Scientist: The starting design is a 118-residue nanobody against archaeal 50S ribosomal protein L20, possibly just one domain of it.

Target: MPSKSEPRKWARVAPGKLYGWHKDMPQAKRWTLISRAVKRDSYATIVRRLNQLRNLTKDRGTKAIAAKDMAYLKKKFKK

Starting nanobody: QVQLQESGGGLVQPGGSLRLSCIASGRTLDDYRMGWFRQVPGKERTFVSGIYWGVGTTYYVNSVKGRFTISRDRAKNTVYLQMNSLKPEDTAVYYCAAQDLSSLTEYWGQGTQVTVSS

The two are predicted to dock like this:
Amino acid sequence: MPSKSEPRKWARVAPGKLYGWHKDMPQAKRWTLISRAVKRDSYATIVRRLNQLRNLTKDRGTKAIAAKDMAYLKKKFKK
Amino acid sequence: QVQLQESGGGLVQPGGSLRLSCIASGRTLDDYRMGWFRQVPGKERTFVSGIYWGVGTTYYVNSVKGRFTISRDRAKNTVYLQMNSLKPEDTAVYYCAAQDLSSLTEYWGQGTQVTVSS
């Protein structure tokens, strides 16, 4: 019977790529990064990734900054 | 920077148990997932088990489900891998890893040898 190989990567469940975004970055840099990410992957995708990060962390700063940046993206790209 | 230090490896007979520990230092881990990987000489390092540090959700590769349990102690900044019902095919160097969930930056420990042999 064929056997399944073990994966070389972490697992299937992850927030996804945020292109270097981090809560500790200056706001201008974060907003530039996620605006470019929206143009690359889409508004819906980047908002979903930020929300997944909010749900997987217990760091209050990360939760707050992710929510703020989601609000920024909504204003900039509608929705 | 996150520094990781594994311990708990050793030689055990088939059917035996070991508990691996990995102490993390340098940063709070609420934005991280932690995990265990293993590597046999001549092969690539492969994933074994992971835990999201903040929320505590765990997951495993099929080959270790029911035998291995990952857990964490928040006060000690430590992740554990309890390995029960060990088989010779579990023989490997086990590495602790940490990944920042936003930047995806990874940190790795030095590895600890687990040998399952009669």
């Amino acid at each position: 019977m064929p056997s399944k190989s073990e994966p070389r990567k972490w697992a299937r469940v992850a927030p996804g790529k945020l292109y270097g975004w981090h809560k500790d970055m200056p706001q201008a840099k974060r907003w530039t990064l996620i605006s470019r990410a929206v143009k690359r992957d889409s508004y819906a995708t980047i908002v979903r990734r930020l929300n997944q990060l909010r749900n997987l962390t217990k760091d209050r700063g990360t939760k707050a900054i992710a929510a703020k940046d989601m609000a920024y993206l909504k204003k900039k790209f509608k929705k | 920077q996150v520094q990781l230090q594994e311990s708990g490896g050793g030689l055990v007979q088939p059917g035996g148990s070991l508990r691996l520990s990995c102490i993390a230092s340098g940063r709070t881990l609420d934005d991280y997932r932690m995990g265990w990987f293993r590597q046999v000489p001549g092969k690539e390092r492969t994933f074994v088990s992971g835990i999201y540090w903040g929320v505590g959700t765990t997951y495993y590769v099929n080959s270790v489900k029911g035998r291995f349990t990952i857990s964490r102690d928040r006060a000690k900044n430590t992740v554990y891998l309890q390995m029960n019902s060990l088989k010779p095919e579990d023989t490997a160097v086990y590495y602790c890893a940490a990944q920042d969930l936003s930047s995806l930056t990874e940190y790795w420990g030095q590895g600890t040898q687990v040998t399952v042999s009669s």

How does it sit?

Colleague: All structures and outcomes here are computed, not measured. Numbering runs sequentially along each chain, with no antibody scheme. The nanobody's Arg33, Phe37, Phe47 and Gln99 gather around target Trp10. CDR2 lies against target Val13 and Leu56, while CDR3 reaches Pro15, Trp21 and Leu53. In CDR1, Asp31 forms a salt bridge with target Lys23.

Scientist: Binder Tyr52, in CDR2, packs against target Val13 and Leu56 and hydrogen-bonds to the Val13 backbone. Is Tyr52 to Asp tighter, looser or the same?

Colleague: About the same in the prediction, so the starting design remains the current lead. Asp only grazes target Lys58. The pose shifts, and new contacts from binder Arg33 and Leu101 may offset those lost here and at Asp30.

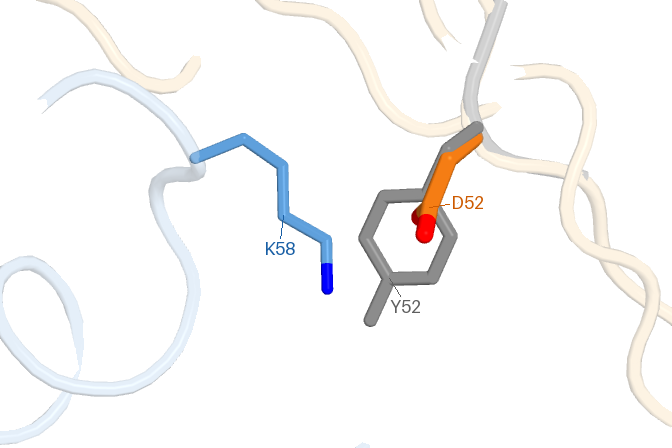
Tyr52 to Asp near target Lys58, with the old binder laid onto the new pose; close-ups show old side chains gray, new ones orange and target residues blue. Dashes in these pictures mark polar contacts in a single prediction; a bond that most other predictions lack is treated as absent in the text.

Scientist: Which way does affinity move with Tyr52 to Phe plus Gly35 to Asp? Binder Gly35, in CDR1, just brushes target Trp10.

Colleague: Sharply downward, by prediction, with no reliable pose. A charge beside the tryptophan could be costly, but this trial cannot separate the swaps.

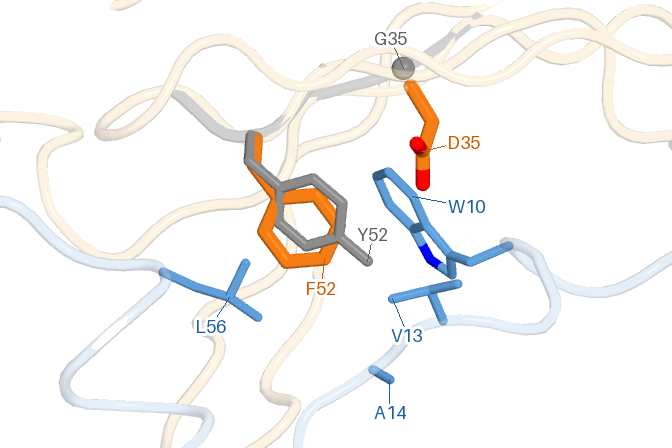
Tyr52 to Phe and Gly35 to Asp, laid onto the earlier pose beside target Trp10, Val13 and Leu56.

Scientist: Binder Asp30 hydrogen-bonds through its backbone to target Thr57 and rests against Lys58 and Asp59. Does Asp30 to Glu, with Gly35 to Arg, affect binding?

Colleague: It seems to: predicted binding weakens greatly, and no convincing pose emerges. Both failed pairs put a charged side chain at 35, where room may be scarce, though neither isolates it.

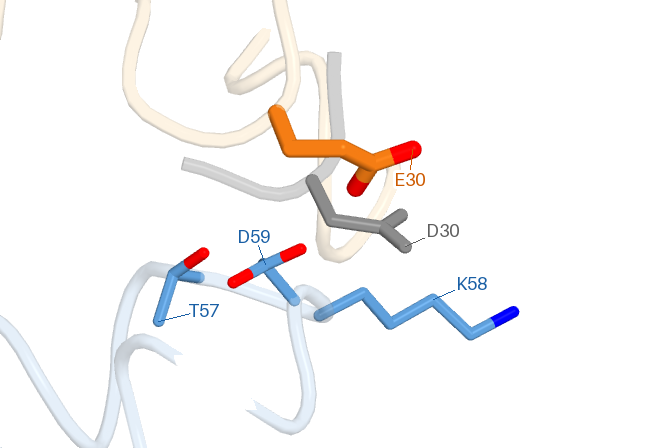
Asp30 to Glu beside target Thr57, Lys58 and Asp59.

Scientist: Binder Leu101, in CDR3, sits against target Pro15 and Leu56. What is the verdict on Leu101 to Asp?

Colleague: Much looser, as modelled, without a dependable pose. A carboxylate would probably shed water here and find little to pair with among nonpolar neighbors.

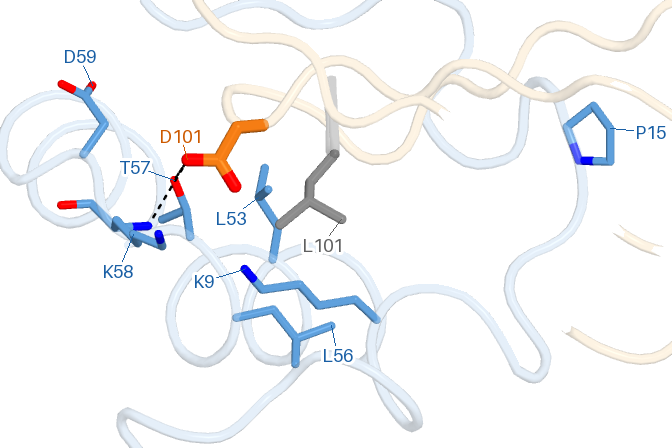
Leu101 to Asp, with target residues including Pro15, Leu53 and Leu56.

Scientist: In CDR1, Arg33 lies against target Trp10 and Ala14 and hydrogen-bonds to the Val13 backbone. Where does Arg33 to Tyr take affinity?

Colleague: Far downward in the prediction, and the pose becomes uncertain. Arginine can lie along a ring while donating a hydrogen bond, and the stiffer tyrosine probably cannot do both here.

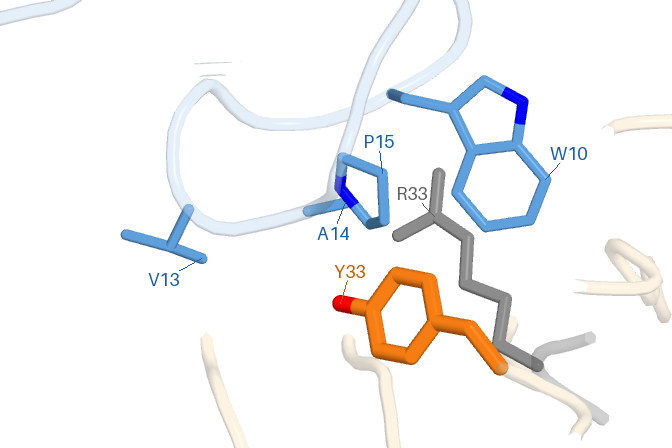
Arg33 to Tyr among target Trp10, Val13, Ala14 and Pro15.

Scientist: Does Tyr52 to Phe matter on its own? It removes the hydroxyl from the ring that contacts target Val13 and Leu56.

Colleague: It appears to: predicted binding improves, making this the current lead. Phe keeps both packing contacts without the hydrogen bond, so the hydroxyl may not have repaid the cost of leaving water. This also points to Asp35 as the trouble in the earlier pair.

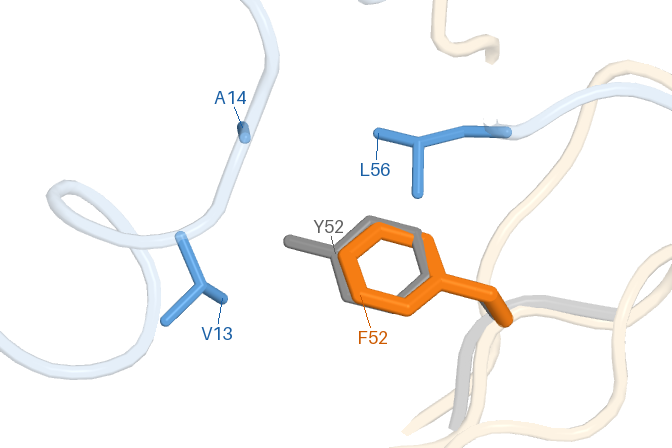
Tyr52 to Phe beside target Val13, Ala14 and Leu56.

Scientist: Binder Phe52 now covers target Val13 and Leu56. Tighter, looser or the same with Phe52 to Gly?

Colleague: Predicted to be far looser. Gly makes no lasting contact, the pose moves, and binder Asp30 loses its hold on target Thr57 and Lys58. Lost packing probably contributes, though Asp gave that up too and roughly matched Tyr, so it isn't the whole explanation.

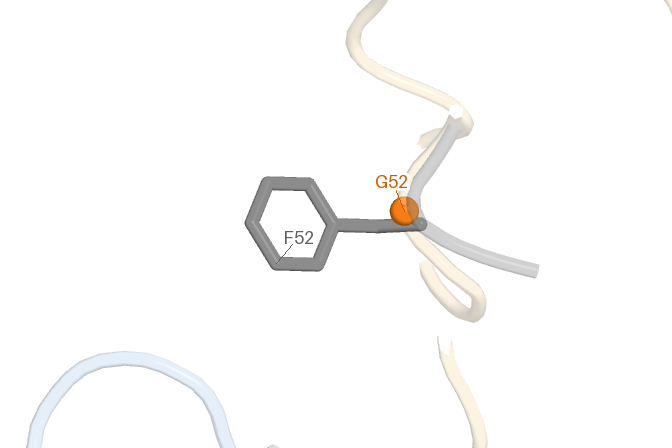
Phe52 to Gly, with the old binder laid onto the new pose and no target residue near enough to draw.

Scientist: In the current lead, Leu101 touches target Pro15, while Ser102 contacts Trp21 and Leu53 and hydrogen-bonds to the Trp21 backbone. Which direction for Leu101 to Ile with Ser102 to Ala?

Colleague: Expected affinity drops steeply. Ile adds contacts with target Leu53 and Leu56 and a backbone hydrogen bond to Gly16, while Ala keeps only Leu53. Losing Trp21 may outweigh those gains, but either swap could be responsible.

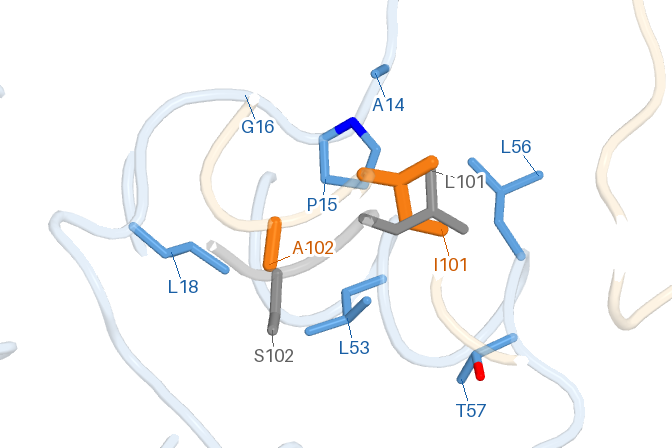
Leu101 to Ile and Ser102 to Ala, with target residues including Pro15, Gly16, Leu53 and Leu56.

Scientist: Does Phe52 to Ile change binding at the target's Val13 and Leu56 patch, where the ring sits?

Colleague: It seems to: modelled binding is much weaker. Ile keeps Leu56 but misses Val13, and the pose shifts, again loosening binder Asp30. Hydrophobicity alone appears insufficient, and the ring's shape may matter.

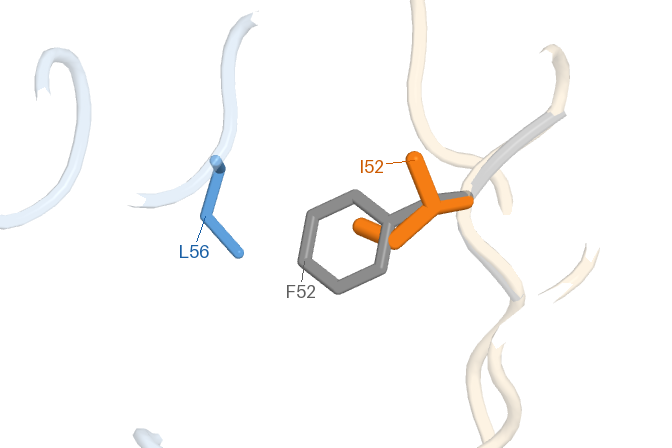
Phe52 to Ile beside target Leu56, with the old binder laid onto the new pose.

Scientist: Besides its salt bridge to target Lys23, Asp31 hydrogen-bonds to Thr57 and Thr62 and sits near the like-charged Asp59. Binder Leu104, in CDR3, leans on target Lys17. Your verdict on Asp31 to Arg plus Leu104 to Ala?

Colleague: Far looser by prediction, with no trustworthy pose. Arg would face Lys23 with the same charge, and Ala would offer Lys17 less surface. Either or both could do the damage.

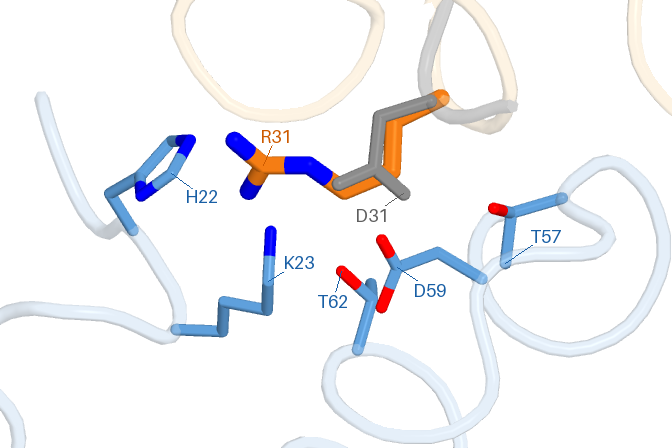
Asp31 to Arg, laid onto the earlier pose near target Lys23, Thr57, Asp59 and Thr62.

Scientist: Binder Ser102 touches target Trp21 and Leu53, with that hydrogen bond to the Trp21 backbone. Which way does Ser102 to Ile shift affinity?

Colleague: Upward; affinity likely rises, and this becomes the current lead. Ile gives up the hydrogen bond, keeps both neighbors and adds target His22. It probably fills this largely nonpolar spot better.

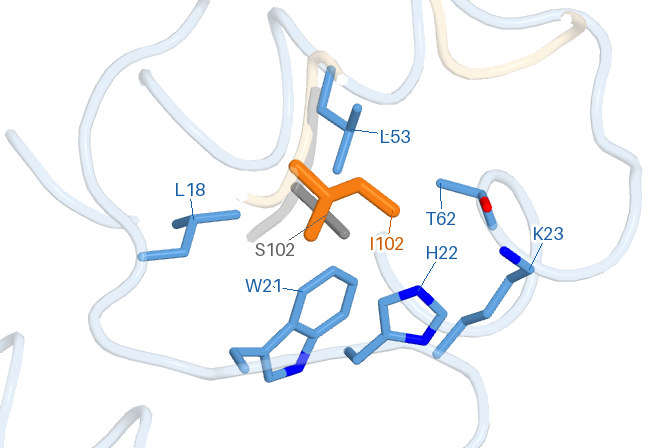
Ser102 to Ile, with target residues including Trp21, His22 and Leu53.

Scientist: With Ile102 against target Trp21, His22 and Leu53, does Ile102 to Leu make a difference?

Colleague: Apparently a large one: predicted binding weakens. Leu touches the same residues, so the contacts don't explain it. Isoleucine branches closer to the backbone, which might suit the loop's shape.

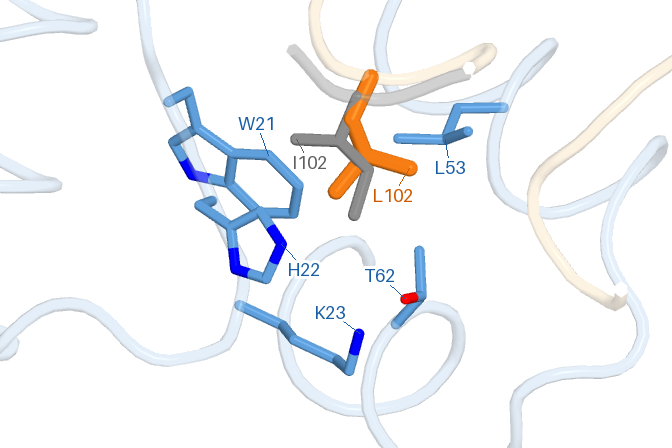
Ile102 to Leu, with target residues including Trp21, His22 and Leu53.

Scientist: Binder Gly54, in CDR2, only skims target Leu56 and Lys58. Is Gly54 to Arg tighter, looser or the same?

Colleague: Much looser in the prediction, with no settled pose. The loop may need glycine's small size or backbone freedom.

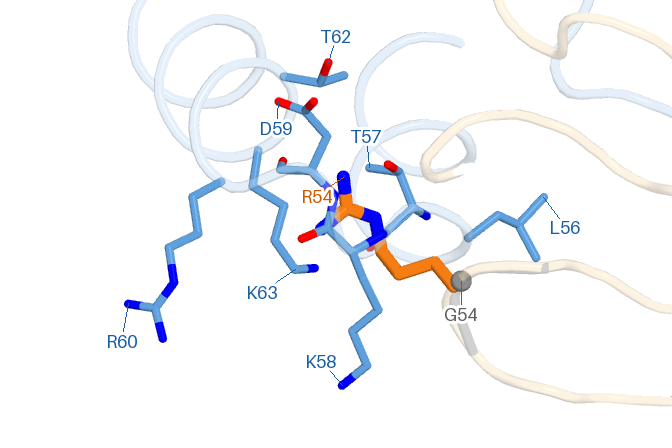
Gly54 to Arg, laid onto the earlier pose near target residues including Leu56, Lys58 and Arg60.

Scientist: In CDR3, Ser103 has no stable target contact, while Glu106 forms a salt bridge with target Lys9 and a hydrogen bond with Trp10. Which direction for Ser103 to Thr with Glu106 to Thr?

Colleague: Upward in predicted affinity, so the current lead takes both swaps. Thr103 just brushes target His22, Thr106 makes no lasting contact, and binder Lys65 comes near the like-charged target Lys9. Those contacts don't account for the gain, and neither swap can be credited alone.

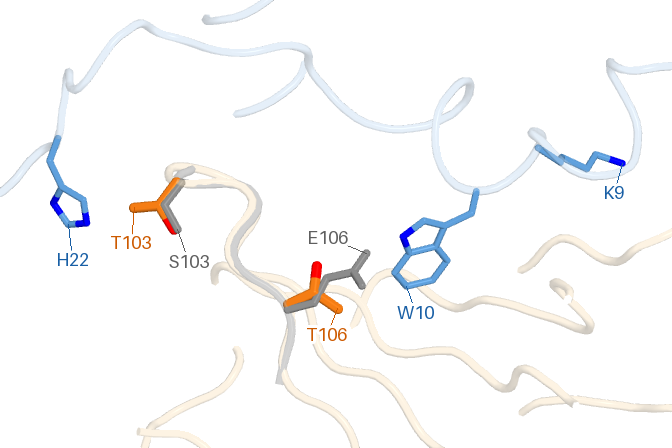
Glu106 to Thr and Ser103 to Thr, with target Lys9, Trp10 and His22.

Scientist: Does Gly54 to Glu affect binding, given that the glycine lightly touches target Leu56 and Lys58?

Colleague: It seems to: predicted binding falls sharply, and no reliable pose is found. Since both charges fare badly, crowding or backbone strain is a likelier cause than the sign of the charge.

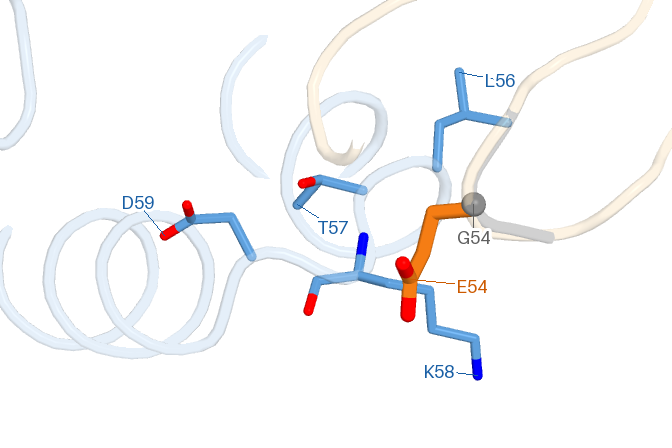
Gly54 to Glu, laid onto the earlier pose beside target Leu56, Thr57, Lys58 and Asp59.

Scientist: Binder Leu101 now grazes target Ala14, Pro15, Leu53 and Leu56, and Thr103 grazes His22. What is the verdict on Leu101 to Met plus Thr103 to Gln?

Colleague: Far looser, as computed. Met packs against Pro15 and Leu56, and Gln against His22, but the pose shifts. Binder Arg33 loses its hydrogen bond to the target Trp10 backbone, and Phe52 leaves Val13. The longer side chains may push the binder out of place, though their roles can't be separated.

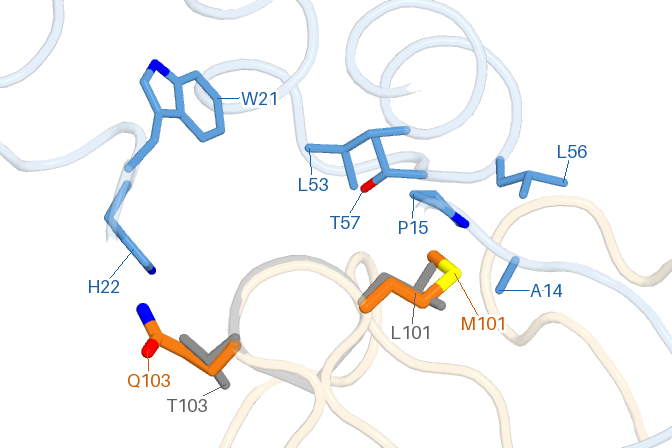
Leu101 to Met and Thr103 to Gln, with target residues including Pro15, His22 and Leu56.

Scientist: Which design comes out best overall?

Colleague: The one carrying Tyr52 to Phe, Ser102 to Ile, Ser103 to Thr and Glu106 to Thr. It is predicted to bind far better than the start, with a confidently modelled interface.

Final nanobody: QVQLQESGGGLVQPGGSLRLSCIASGRTLDDYRMGWFRQVPGKERTFVSGIFWGVGTTYYVNSVKGRFTISRDRAKNTVYLQMNSLKPEDTAVYYCAAQDLITLTTYWGQGTQVTVSS

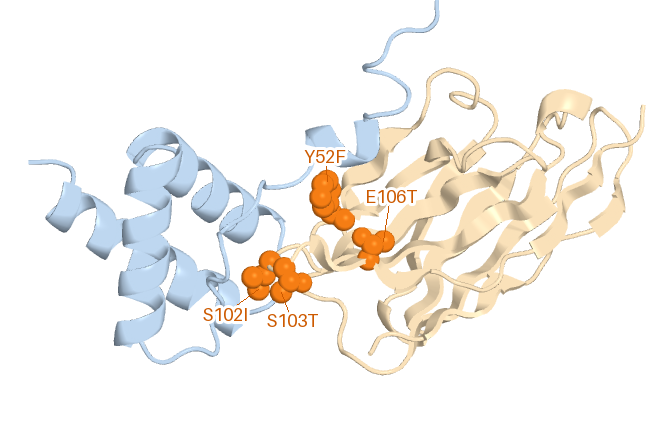
The whole final complex, with the target pale blue, the binder pale orange and side chains that differ from the start as orange spheres.

Scientist: What does this target want from a binder?

Colleague: The predictions favor Phe at binder position 52, over target Val13, Ala14 and Leu56, and Ile at 102, against Trp21, His22, Leu53 and Thr62. They keep Arg33 on target Trp10, alongside Phe37, Phe47, Tyr59 and Gln99. Binder Asp30 and Asp31 hold the polar edge around target Lys23 and Thr57 to Thr62, though each is swapped only in a pair. Threonines at 103 and 106 are favored together.

The predictions argue against charged side chains in place of Gly54 and probably Gly35, Asp in place of Leu101, and Tyr at 33. Even similar hydrophobic residues, such as Ile at 52 or Leu at 102, fare poorly. Fit appears to matter more here than keeping every hydrogen bond or salt bridge.